Client: What surface does this minibinder cover on the mycobacterial MaoC/PaaZ C-terminal domain-containing protein?

Target: MSAYRYVTPILDALAFARMSIATDDPNPIHVDHQAAVRAGLPSVIGSGLFVMGLLDKAARSAAGDDAGYTFDIQMRGPVLPGRALEISVVDEQDRVAVQINDSAGGVVAKGRLHY

Starting binder: MLSYNEDFRIEMKPIKITAEQFKELASSGDKEAIKKFLKPLGSSARITSNGGKEVDPKMQIKILLVFFIFRYFFDDDESDVLFSLLAKFLNPLK

Folding the sequences together gives this model.
């Protein structure tokens, strides 16, 4: 069993808007502050696609680029601007567990990869 | 579609492309080669949400592209390069 952790740079609202544009994501909560507030959020938030990419990169870096796999993902909290994400990875023999928290301690997502 | 409080399962088959092949494809201006790569990509995985509902096919391809691009390119600090590559690969789908 192995465990390790790493931290992203501070993320900002411009990065969120750029990701939304690049992926043709029509949800205004990524780019429009008032739309995000109307949806009950404190600000624009990062794309779930960004979070899923981070989860997969972390899990696959631990497991390697081997054969097929199953990846279970739980999205749990928003990505807010002005925060870093902290990725924790636990590598077991036939599975990898990943958790992403923001720098304020909120749970953003969890992943479990089986190969 | 992709927001918090959603669960996903990705069942991925082996994809026969190397990191070098993917980087070479990504640096090309060849829209037809990119389209040929993307065409079978949707059948390489099954992505379901919230207890088994299949994710929309366009969203499935977006998820898989994000996986490949982050896996091979995100170690760089160049966010403009990352987002440009995402747009480049998604453009042939429009």

Consultant: It covers an exposed strand edge and a largely hydrophobic helical patch fringed with charges. All structures and outcomes here are computed predictions, unverified by experiment. Each step mutates the template, our best design so far. Residues are the binder's unless I assign them to the target.

Client: Does L2I+Y4F+F83Y improve, impair or maintain binding?

Consultant: It likely maintains predicted binding. In the opening loop, Ile2 adds target Met75, while Phe4 trades target Arg76 for Leu41. Tyr83, in helix 4, shifts from target Ala15 to Ala22. Only improvements carry forward, so the template stays.

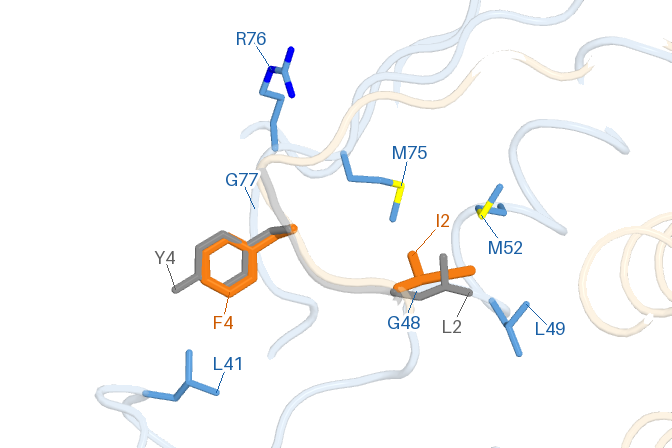
Y4F and L2I, with old side chains gray, new ones orange, and target residues including Leu41 and Met75 blue. Dashes in these pictures mark polar contacts in a single prediction; the discussion ignores those that don't recur across predictions.

Client: Hypothetically, would Y4P+M59L+R71K leave this binder worse at holding the target, or better?

Consultant: Neither, by prediction. Pro4 gains a backbone hydrogen bond with target Arg76. In helix 3, Leu59 only grazes target Leu49, and Lys71 loses the salt bridge to target Asp56. Gains may offset losses.

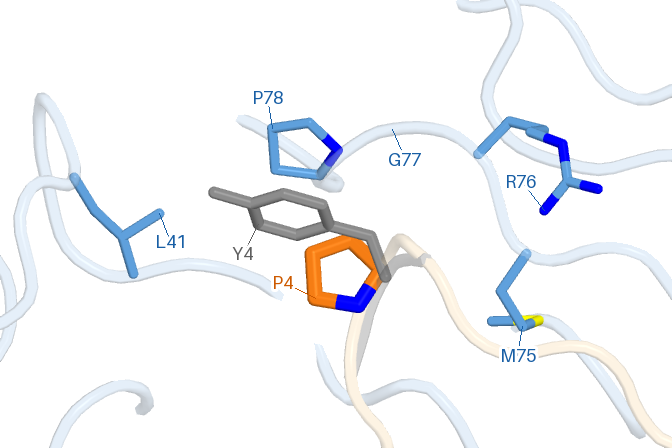
Y4P beside target Arg76 and Gly77.

Client: Suppose E6S+L90M goes in. What happens to binding?

Consultant: Little change is expected. Strand residue 6 bonds to target Met75 through its backbone, which serine preserves. Met90, in helix 4, rests against target Thr23 as leucine does.

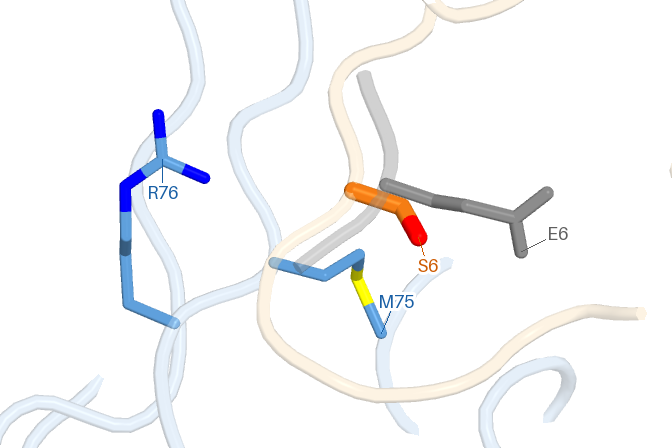
E6S beside target Met75 and Arg76.

Client: With Y4L+R71Y+K94R, is the complex more or less stable?

Consultant: About equally stable, as modelled. The smaller Leu4 keeps only target Pro78, Tyr71 exchanges its salt bridge for a backbone hydrogen bond to target Lys57, and terminal Arg94 leaves target Asp24. New contacts elsewhere may compensate.

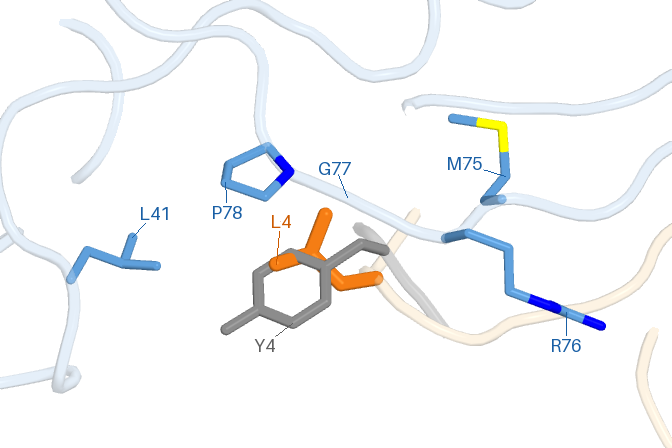
Y4L beside target Arg76 and Pro78.

Client: How does M1S+F67Q affect the bound state?

Consultant: It is predicted to be stabilised, and this becomes the template. Where methionine has no lasting contact, Ser1 hydrogen-bonds to target Asn27 and His30. In helix 3, Gln67 replaces a ring lying across target Met52, Gly53 and Asp56 with an amide that bonds to the Met52 backbone. Both plausibly satisfy polar groups, but neither is tested alone.

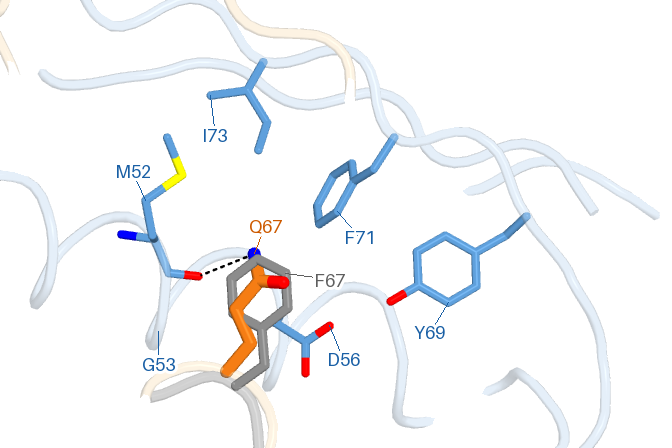
F67Q beside target Met52, Gly53 and Asp56.

Client: Your verdict on E11V+V66M: tighter, looser or the same?

Consultant: Predicted the same. Strand position 11 stays peripheral. Met66, in helix 3, loses target Met19 but retains hydrophobic contact with Leu49.

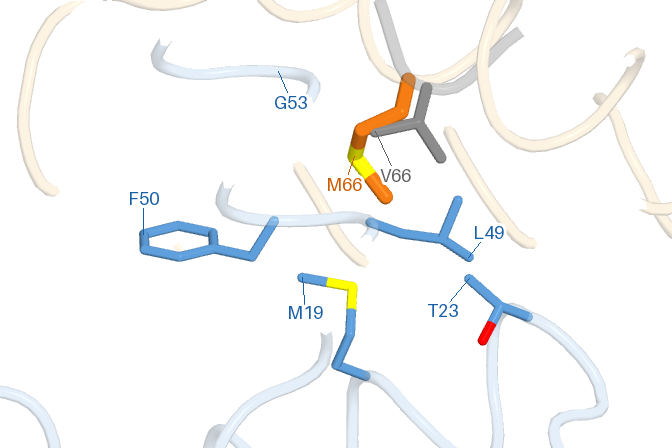
V66M beside target Met19 and Leu49.

Client: What is your estimate for V66T+F70H?

Consultant: It is expected to maintain binding. The more polar Thr66 only skims the patch. His70, in helix 3, loses target Phe50 but still covers Gly53 and Leu54, suggesting another flat ring can serve.

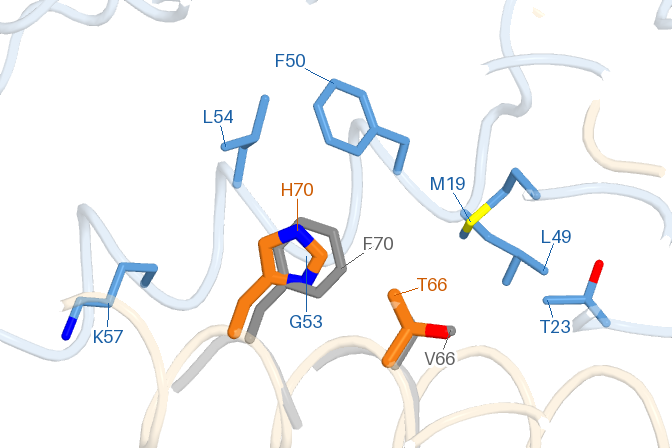
F70H and V66T beside target Leu49, Gly53 and Leu54.

Client: Would L2I+A19P+F74G make a worse binder or a better one?

Consultant: Neither, as computed. Ile2 again reaches target Met75, and Pro19, in helix 1, sits off the interface. Loop residue Gly74 gives up packing against target Phe50, Leu54 and Lys57 but keeps its backbone hydrogen bond, so that ring seems dispensable.

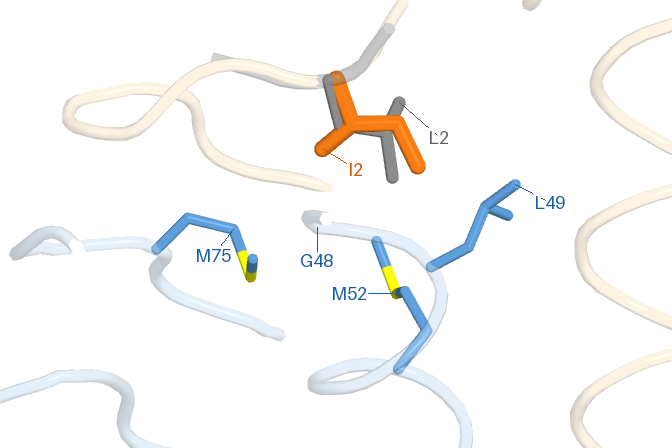
L2I beside target Leu49, Met52 and Met75.

Client: Suppose K62F+F70D+F83L is introduced. What follows?

Consultant: Predicted binding weakens greatly. Phe62, in helix 3, cannot make lysine's hydrogen bonds to the backbone of target Thr23 and Asp24. Asp70 gains a salt bridge to target Lys57 but abandons Phe50, Gly53 and Leu54. Leu83 keeps only target Ala22. Losing both polar anchoring and hydrophobic cover probably explains the drop.

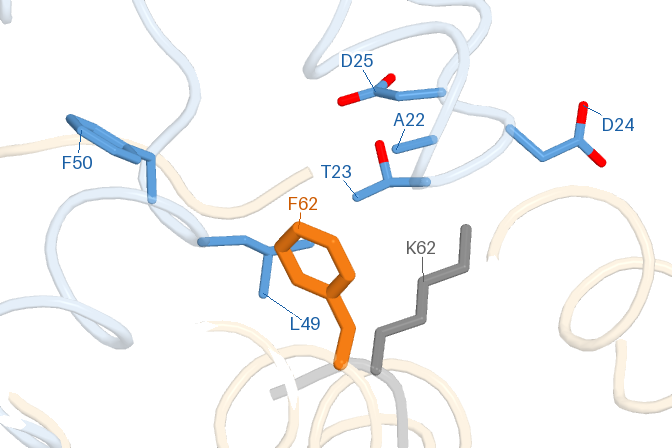
K62F beside target Thr23, Asp24 and Leu49.

Client: Would L2M+I10L+K62A leave the complex more or less stable?

Consultant: Less stable, by prediction. Met2 keeps the same partners, and strand residue Leu10 retains its backbone bond to target Phe71. Ala62 loses the bonds to target Thr23 and Asp24, the likeliest cause, even though Lys58 now pairs with that aspartate.

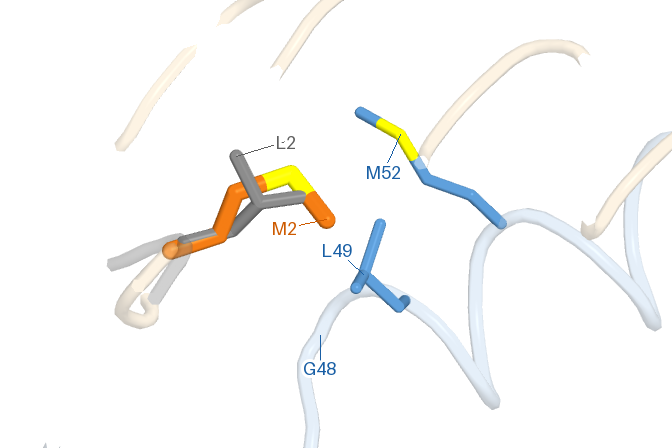
L2M beside target Gly48, Leu49 and Met52.

Client: What does S1V+F70V do to the bound state?

Consultant: The modelled state is destabilised. Lacking a hydroxyl, Val1 loses target Asn27 and His30. The shorter Val70 touches target Lys57 but no longer reaches Phe50. Either loss could be responsible.

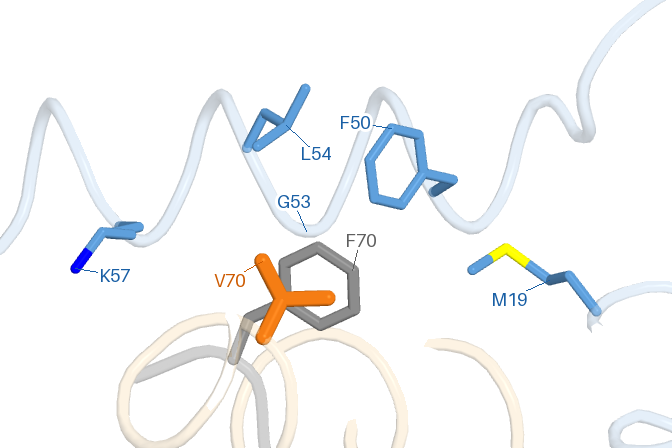
F70V beside target Phe50, Leu54 and Lys57.

Client: Tighter, looser or the same with S3D+F74M?

Consultant: Expected to be the same. Loop position 3 merely brushes target Met75 either way. Met74 retains only target Lys57, again suggesting a tolerant position.

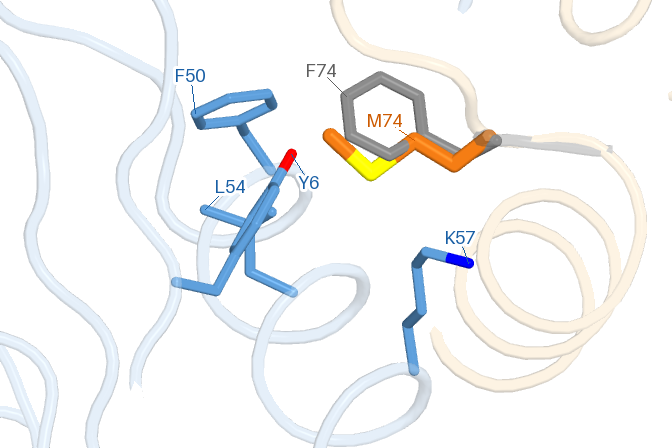
F74M beside target Phe50, Leu54 and Lys57.

Client: Does I15Y+F74W+L90G improve, impair or maintain binding?

Consultant: It is predicted to maintain it. Loop residue Tyr15 gains a backbone bond with target Asp66, Trp74 covers target Phe50 and Lys57, and Gly90, having no side chain, releases target Thr23. These may balance.

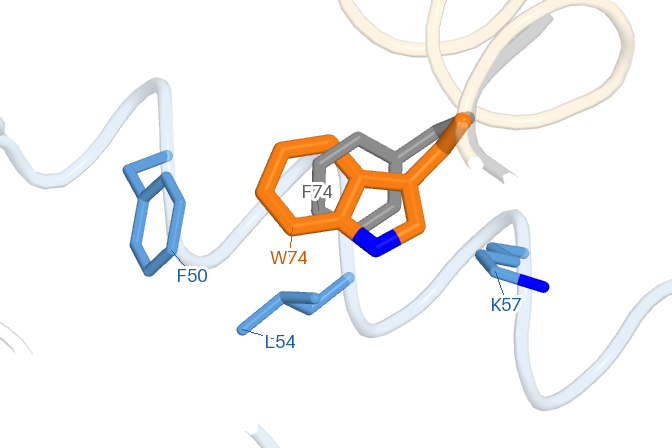
F74W beside target Phe50 and Lys57.

Client: With N5T+F8M+L90A, would this be a poorer binder or a better one?

Consultant: Neither, as predicted. On the strand, Thr5 loses its backbone bond to target Met75, and Met8 loses packing there while keeping target Met52 and the backbone bond to Ile73. Ala90 hardly reaches the target. A new backbone bond from Tyr4 to target Gly77 may compensate.

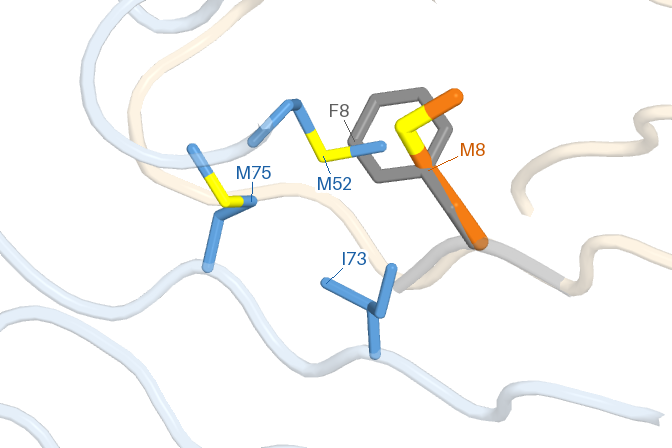
F8M beside target Met52, Ile73 and Met75.

Client: What happens if F8L+V66I+F70L goes in?

Consultant: Binding is expected to weaken. Leu8 trades packing on target Met75 for Ile73, and Ile66 trades target Met19 for Thr23. Leu70 gains a backbone bond to target Lys57 but loses Phe50 and Leu54. The missing ring at 70 is a plausible cause, though Gln67 also loses its hydrogen bond.

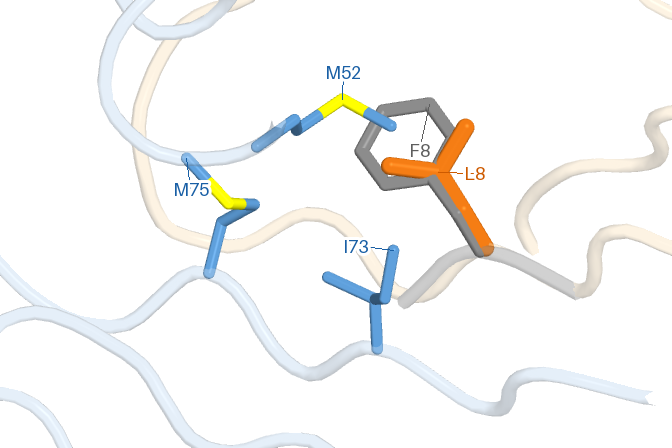
F8L beside target Met52, Ile73 and Met75.

Client: Is the complex more or less stable with E6S+Y72K+D75Y?

Consultant: More stable, as computed, making this the template. Lys72, in helix 3, turns a hydrogen bond with target Asp65 into a salt bridge. Tyr75 replaces a scarcely engaged loop aspartate and lies against target Leu11 and Phe50, a surface suited to a ring. Ser6 keeps the same backbone bond, so the other two mutations seem likelier contributors.

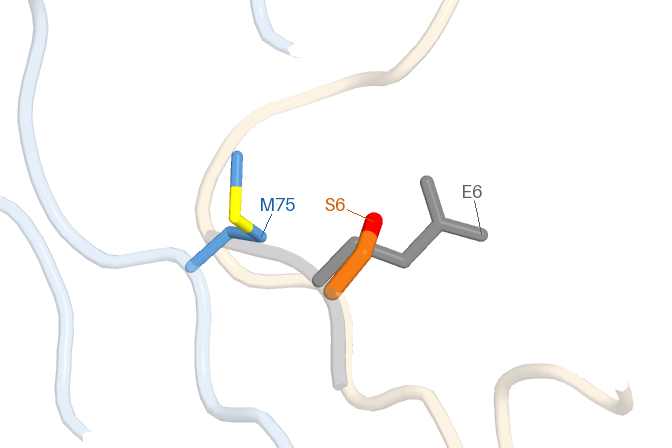
E6S beside target Met75.

Client: How would you characterise the impact of F8I+K94R?

Consultant: The predicted bound state is about as stable. Ile8 loses target Met75 but keeps Met52 and the strand pairing. Arg94 meets target Asp24 as lysine does.

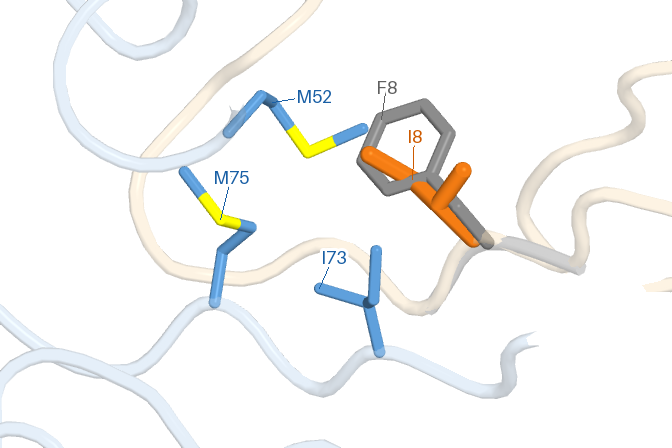
F8I beside target Met52, Ile73 and Met75.

Client: Which design is best overall?

Consultant: The one carrying M1S+E6S+F67Q+Y72K+D75Y, predicted to be far better than the start, with a confidently modelled interface: SLSYNSDFRIEMKPIKITAEQFKELASSGDKEAIKKFLKPLGSSARITSNGGKEVDPKMQIKILLVQFIFRKFFYDDESDVLFSLLAKFLNPLK

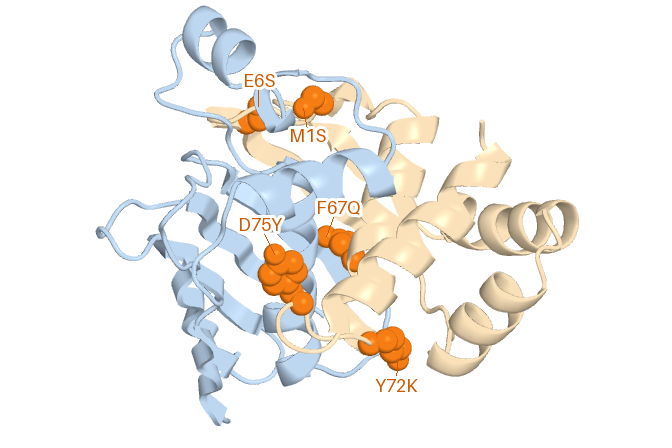
The final complex, with the target pale blue, the binder pale orange and side chains that differ from the start as orange spheres.

Client: What does this target want from a binder?

Consultant: The predictions favor a strand, residues 5 to 12, paired by its backbone along target Tyr69 to Met75. Hydrophobic side chains at 2, 8 and 63 cover target Met52, a ring at 70 covers target Gly53 and Leu54, and the binder's Tyr75 and Phe83 extend the packing. Around these, the predictions favor polar partners: Ser1 near target Asn27, the binder's Lys62 and Gln67 bonding to target backbone, and Lys72 facing target Asp65.

Positions 4, 74 and 90 appear tolerant. Avoid replacing Lys62 or Ser1 with nonpolar residues, or removing the ring at 70. Because every step combines mutations, these individual preferences remain inferences.